A glutamate on a helix near the end of the target chain sits at the heart of this binding site, touched by several consecutive residues of the binder's CDR2 loop. The target is a HEPN domain-containing protein from Ignatzschineria, and the binder is a 113-residue nanobody.

Target sequence: MAVKSIDFLNFAEDLFKSASREIEYRNVVSRSYYSSLHLINSFVLNAPKKQQNLINYLCDTKEHLNEKVDSKTLRSFGLRLEQQRRNRVKADYYLHRHLSSYEAKNALKEAKICRALLEKEEDKNI

Starting nanobody: DVQLVESGGGLVQPGGSLRLSCAASESNFRFYAMAWYRQGPGEQRELVAVILITGTLKYADSVKGRFTISRDNAKNMVYLLMSNLRPEDTAVYYCNRIKNGPWGQGTQVTVSS

Co-folded model of the target and the binder:
């Protein structure tokens, strides 16, 4: 019935290992982005539903209310998610542009960094 | 506020298994890392297992390879599967969020021949 944010990243990583076609690299980028989106939505208490609204919320420290994570760290998530979203838009919509295996590898790396950032924040509470 | 009810404890022989359950009230359960703690007779409460929001699992050295923490966010449940139980695992087991919160009554696990 259910999937978790990590399932998107694991799928993207498995796909990357076997990938040879640009459509596969494009899907690695897209799934990596959604892994980060769903991860962030899992801990931001007042997250808006729309993706751009979420990024704007994370980056605008004045609007942070009752969040578990300090505003500087939330902004860091926002900046990283914004970059990943731009890469996903290229992967999903700009069919005439070339998307390389290097770009797919970097998308995986950025999604892993987002998870590591949250894990570091969680570790502070242990 | 979250209420936590532990269950599934009991008397078991060394080498046995038990599965503990923790029912959480509905509200913001999915936003929190969850953990199992235990307190043996005359001992301080110690952290046993953690499941982070990321899904990463962490265990005390004394239980690695024997215990497994899991959660079901749809049912607001946390579980601790305990295998190959030893007398030193005898304790009251509590679940809680990683950040402080009120403690439940816990569930007693007794490992004795």
């Amino acid at each position: 019935m259910a999937v978790k944010s990590i399932d998107f990243l694991n799928f993207a990583e498995d796909l990357f290992k076997s990938a040879s076609r640009e459509i596969e690299y494009r899907n690695v980028v897209s799934r990596s982005y959604y892994s980060s989106l769903h991860l962030i939505n899992s801990f931001v208490l007042n997250a808006p539903k729309k993706q751009q609204n979420l990024i704007n919320y994370l980056c605008d420290t004045k609007e942070h209310l009752n969040e578990k994570v300090d505003s500087k760290t939330l902004r860091s998530f926002g900046l990283r998610l914004e970059q990943q979203r731009r890469n996903r838009v290229k992967a999903d919509y700009y069919l005439h542009r070339h998307l390389s295996s290097y770009e797919a590898k970097n998308a995986l790396k950025e999604a892993k960094i987002c998870r590591a950032l949250l894990e570091k924040e969680e570790d502070k509470n242990i | 506020d979250v209420q936590l009810v532990e269950s599934g404890g009991g008397l078991v022989q060394p080498g046995g298994s038990l599965r503990l359950s923790c029912a959480a009230s509905e509200s913001n359960f999915r936003f929190y890392a969850m953990a199992w703690y235990r307190q043996g007779p005359g001992e301080q409460r110690e952290l046993v297992a953690v499941i982070l929001i990321t899904g990463t699992l962490k265990y005390a050295d004394s239980v690695k390879g024997r215990f497994t923490i899991s959660r079901d966010n749809a049912k607001n449940m946390v579980y601790l599967l305990m295998s190959n139980l030893r007398p030193e695992d005898t304790a009251v087991y509590y679940c809680n969020r990683i950040k402080n919160g009120p403690w439940g009554q816990g569930t007693q696990v007794t490992v004795s021949s």

The structures here are computed, so every effect on binding is a prediction rather than a measurement. Numbering is sequential along each chain, with no antibody scheme applied, and that central glutamate is E122. Each round makes replacements in the running best, initially the starting nanobody.

What does L52E do in CDR2?

Prediction: It is far inferior by the score. Binder L52 lies against target E119 and E122, so a glutamate here probably meets charge repulsion. The variant cannot be placed reliably, and the leucine stays.

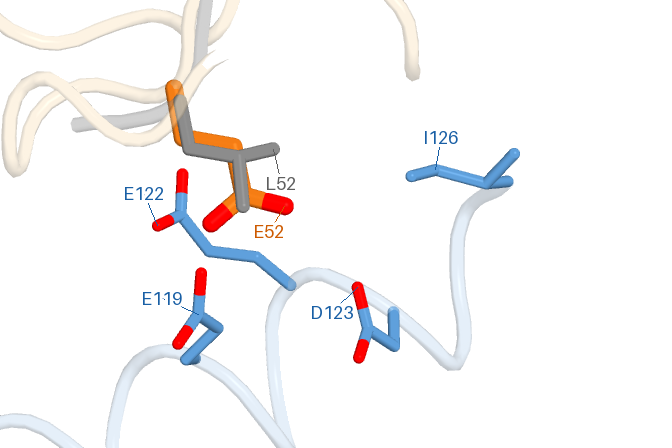
L52E laid onto the earlier pose, with the old side chain gray, the new one orange, and target E119, E122, D123 and I126 blue. Here and below, any dashes link polar atoms that lie close in one sampled model; the text goes by what most predictions agree on, which may be fewer bonds.

How does I53F fare next door?

Prediction: By the score, it is far inferior and is dropped. Binder I53 touches target L118 and E122 and makes a backbone hydrogen bond to E122. A rigid ring may be too bulky here, though the new arrangement is uncertain.

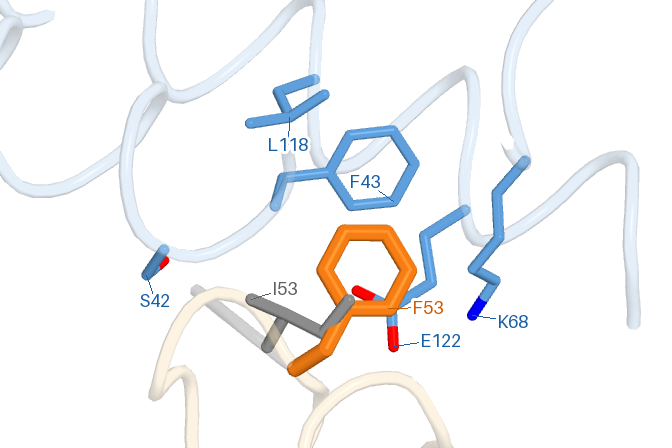
I53F with target S42, F43, K68, L118 and E122.

What about Y32Q in CDR1?

Prediction: The variant is inferior by the score, so tyrosine remains. Binder Y32 rests on target K68. No dependable complex emerges, but glutamine plausibly offers less surface than an aromatic ring to the lysine's hydrocarbon stem.

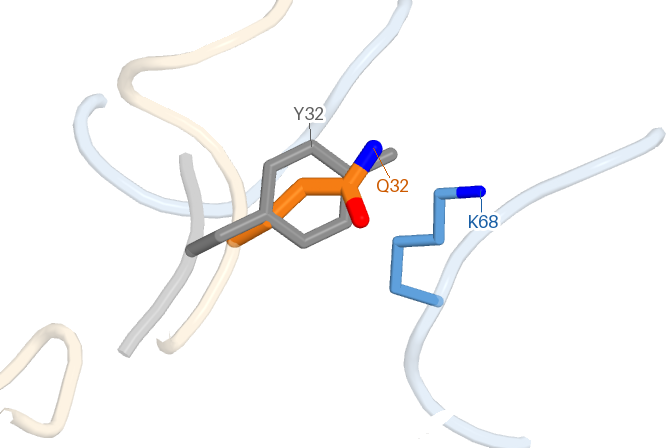
Y32Q beside target K68.

What happens with F31W in the same loop?

Prediction: This proves far inferior by the score and is set aside. Binder F31 nestles against target S42, F43 and L45, with a backbone hydrogen bond to K68. The larger tryptophan may not fit, although its position is unresolved.

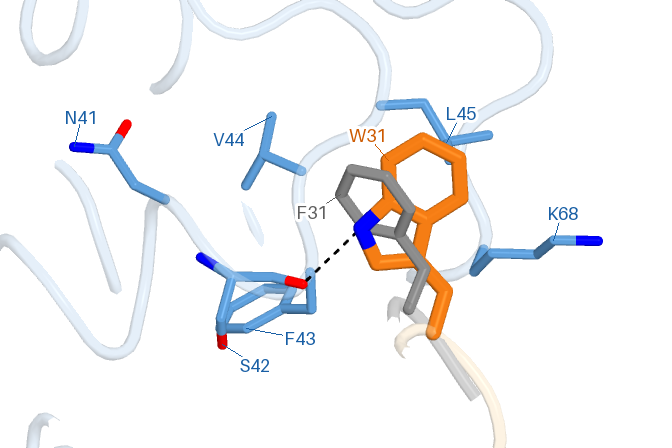
F31W with target S42, F43, V44, L45 and K68.

How does L52V compare with the running best?

Prediction: It is far inferior by the score, and leucine is retained. Valine is shorter and branches close to the backbone, so it may fail to cover target E119 and E122. The model is too uncertain to confirm this.

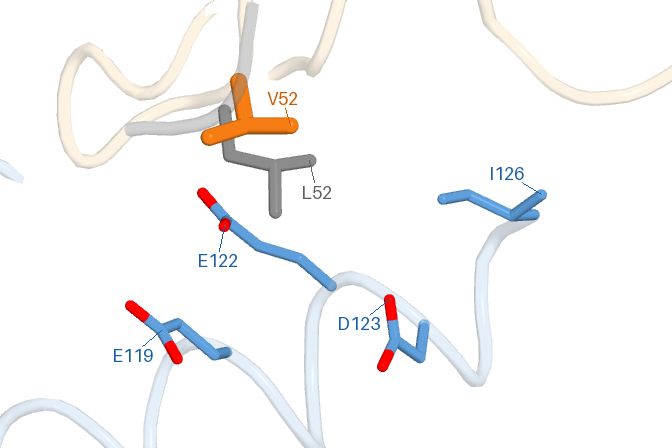
L52V near target E119, E122, D123 and I126.

What follows from A33I in CDR1?

Prediction: The result is inferior by the score and is not kept. Binder A33 only grazes target E122. Isoleucine could crowd that spot, but there is no trustworthy structure to check.

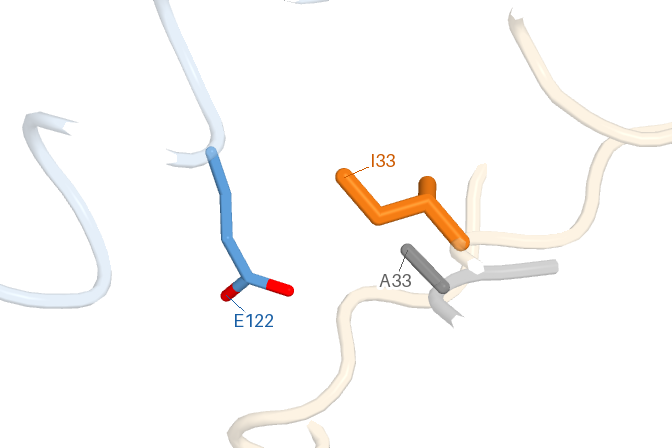
A33I beside target E122.

What does Y32F+T56I+I98Y do across the three CDRs?

Prediction: The combination is far inferior by the score, leaving the starting nanobody as the running best. Originally, binder Y32 contacts target K68, binder T56 hydrogen-bonds to target E119, and binder I98 lies against target N125 and I126. T56I removes a hydrogen-bonding hydroxyl, but with simultaneous changes and no reliable placement, blame cannot be assigned.

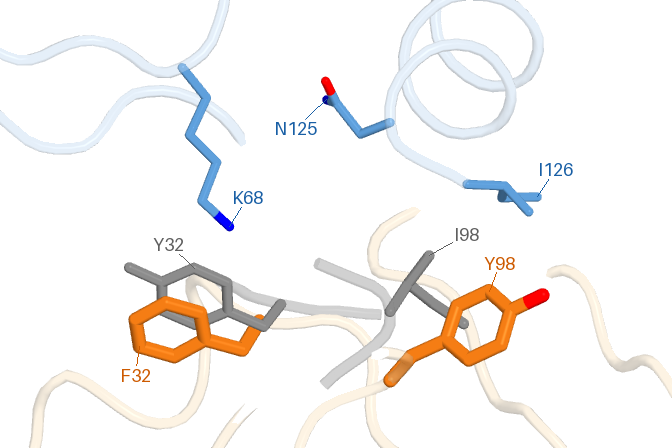
I98Y and Y32F with target K68, N125 and I126.

How does K58T play out in CDR2?

Prediction: By the score it is far inferior, so lysine stays. Binder K58 forms a salt bridge with target D123, which a short, neutral threonine cannot supply. That loss is the likely cause, though the variant's contacts are unclear.

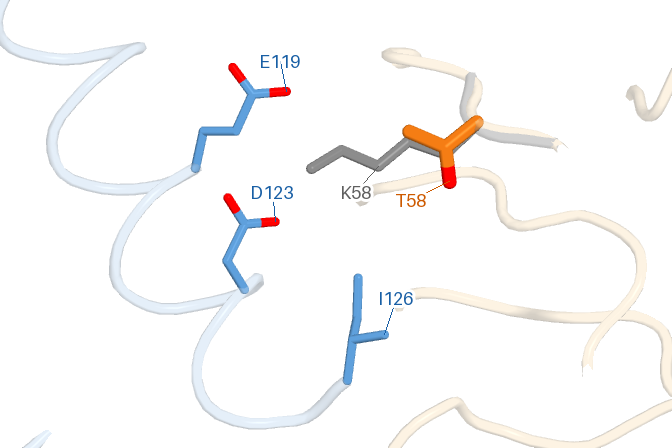
K58T laid onto the earlier pose, near target E119, D123 and I126.

What comes of I98G in CDR3?

Prediction: It is superior by the score and becomes the running best. Where isoleucine pressed against target N125 and I126, glycine merely brushes N125. However, binder L47 and V50 now reach target I126, and binder K99 trades its packing on target N125 for a backbone-to-backbone hydrogen bond. Binder T54 loses a backbone hydrogen bond to target E122. Removing the side chain seems to let the target's tail settle closer.

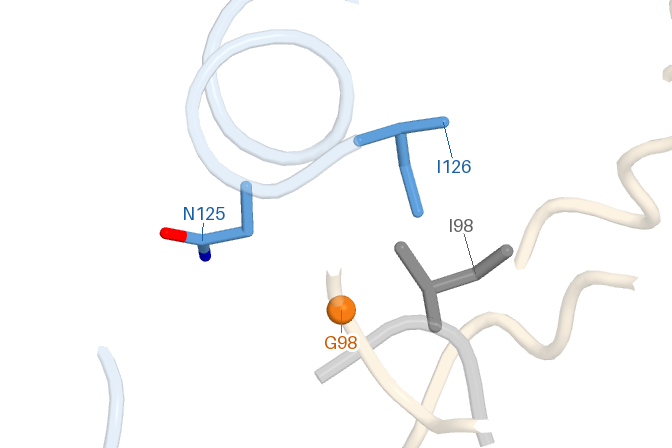
I98G with target N125 and I126.

With G98 in place, what does T54I do?

Prediction: This replacement is far inferior by the score and is discarded. Binder T54 touches target L118 and E119, hydrogen-bonds to E119 and makes a backbone hydrogen bond to R115. Isoleucine has no hydroxyl to offer the glutamate, a plausible cost, though the variant has no well-defined position.

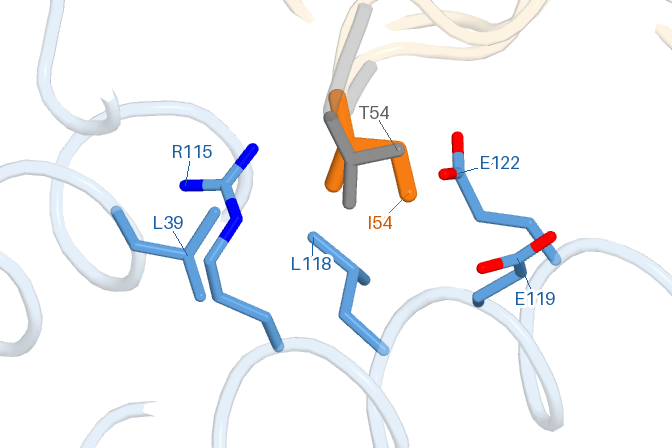
T54I among target L39, R115, L118, E119 and E122.

How does F31M+Y32W+L52F fare?

Prediction: The trio is superior by the score and is carried forward. Binder M31 keeps the contacts with target F43, L45 and K68 but loses S42, and binder W32 still leans on K68. Binder F52 covers target E122 and D123, where leucine covered E119 and E122. Elsewhere, binder A33 gains packing and a backbone hydrogen bond with target E122, and binder K99 reaches target I126. No single replacement can take the credit.

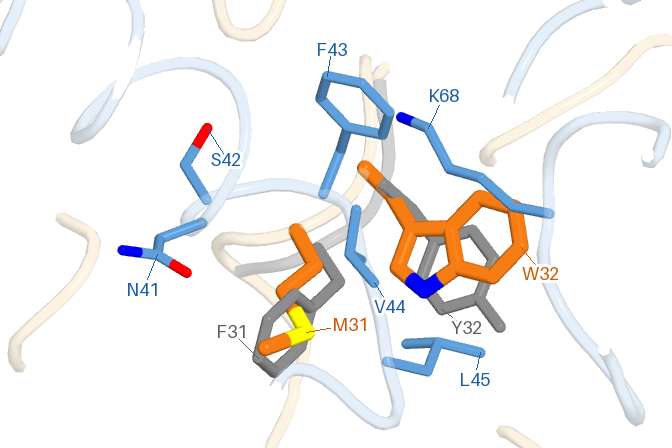
F31M and Y32W with target S42, F43, L45 and K68.

What does M31H change?

Prediction: Histidine is superior by the score and joins the running best. It gives up methionine's contact with target F43, keeps those with L45 and K68, and adds hydrogen bonds to the backbone of S42 and V44. A compact ring with polar nitrogens appears to suit this exposed backbone at the end of a helix. Binder I53 and T54 also pick up target L39, while T54 leaves target L118.

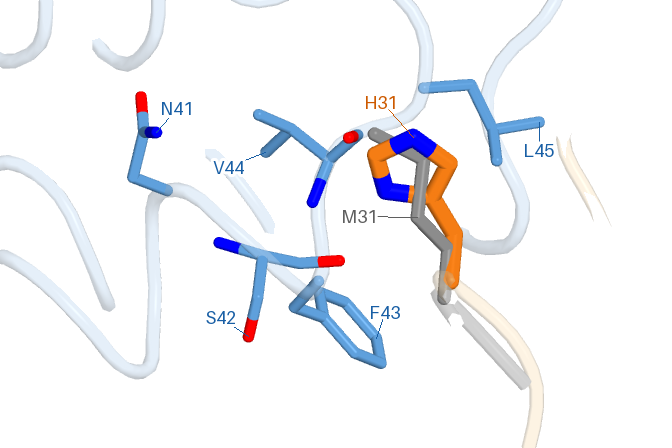
M31H with target N41, S42, F43, V44 and L45.

What is the effect of W32Y+F52R+I53V?

Prediction: Together they are far inferior by the score, and none is kept. Binder Y32 touches target L45 and K68, as tryptophan does in the running best. Binder R52 forms a salt bridge with target D123, but binder K58 loses its own. Binder V53 gains target S42 while losing the hydrophobic L39, F43 and L118, and the backbone hydrogen bond from binder A33 to target E122 disappears. Any of these losses could matter.

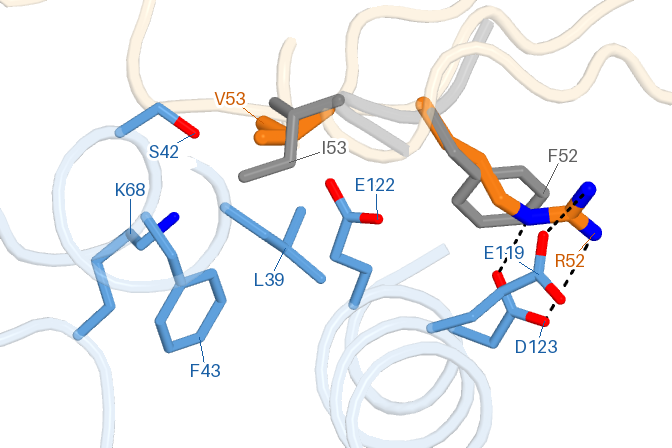
I53V and F52R with target L39, S42, F43, E119, E122 and D123.

How does T54I behave in the current running best?

Prediction: It is again far inferior by the score, and threonine stays. Binder I54 still touches target L39 and E119 and adds a backbone hydrogen bond to E122, but the hydrogen bond to E119 is gone. Binder A33 also parts from target E122, and binder F52 from target E119. The same result in two backgrounds suggests that the hydroxyl matters.

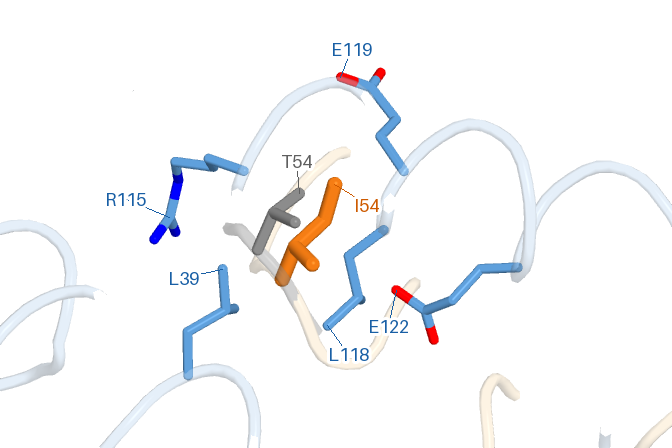
T54I with target L39, R115, L118, E119 and E122.

What about F52R+I53V+G98L?

Prediction: By the score, this set is far inferior and is left behind. Binder L98 rests on target N125, and binder A33 and A35 gain target I126. Yet binder R52 again takes over target D123 from binder K58, V53 sheds its hydrophobic partners, and A33 loses its hydrogen bond to target E122. The recurring F52R+I53V pair is the natural suspect, though neither replacement is tested alone.

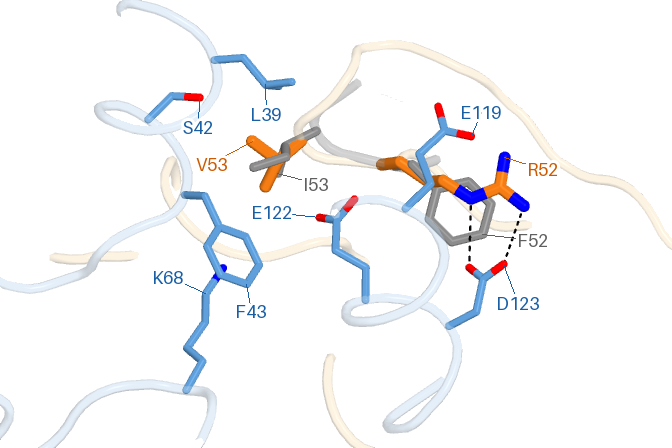
I53V and F52R near target L39, S42, F43, E119, E122 and D123.

What does I53L do?

Prediction: Leucine is superior by the score and is adopted. It keeps the packing against target F43 and E122 and the backbone hydrogen bond to E122, while losing L39 and L118. The contacts alone do not explain the gain.

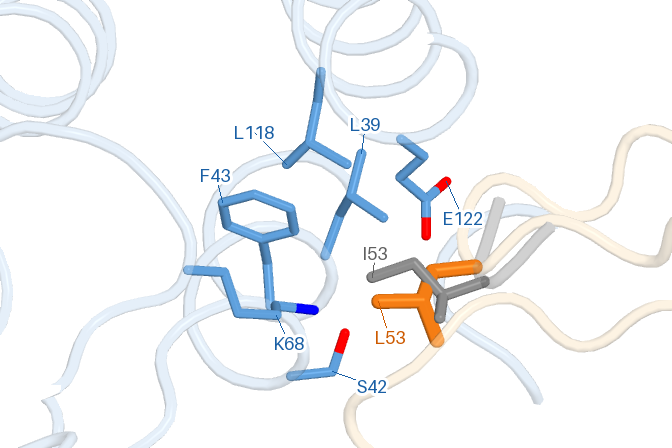
I53L with target L39, S42, F43, L118 and E122.

The best design overall carries F31H+Y32W+L52F+I53L+I98G. It is far superior to the start by the score, and its interface is modeled with confidence.

Final nanobody: DVQLVESGGGLVQPGGSLRLSCAASESNFRHWAMAWYRQGPGEQRELVAVIFLTGTLKYADSVKGRFTISRDNAKNMVYLLMSNLRPEDTAVYYCNRGKNGPWGQGTQVTVSS

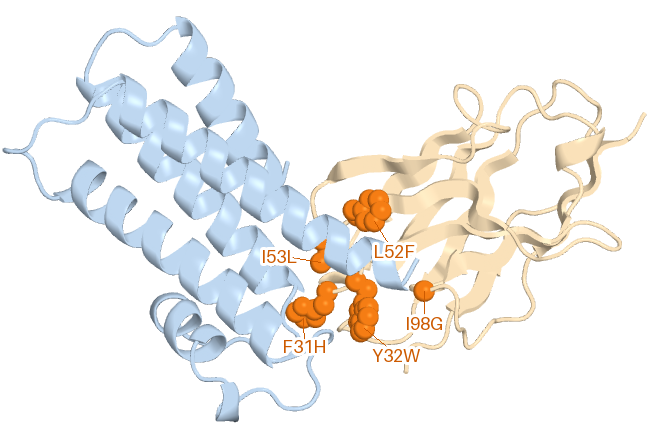
The whole complex, with the target pale blue, the binder pale orange and the side chains that differ from the start as orange spheres.

The predictions favor a binder whose CDR2 meets the target's acidic helix with both packing and polar partners. Binder F52 spreads over target E119, E122 and D123, while a medium-sized aliphatic residue at 53, preferably leucine, spans target F43 and E122. Threonines at binder 54 and 56 hydrogen-bond to target E119, and binder K58 pairs with target D123.

In CDR1, the models favor histidine at 31 for the backbone of target S42 and V44, an aromatic residue at 32 against target L45 and K68, and a small alanine at 33. In CDR3, glycine at 98 appears to leave room for target N125 and I126 to meet binder L47, V50, R97 and K99.

For predicted binding, the binder changes to avoid are tryptophan at 31, glutamine at 32, extra bulk at 33, glutamate or valine at 52, phenylalanine at 53, the F52R+I53V pair, and loss of the T54 hydroxyl or the K58 charge.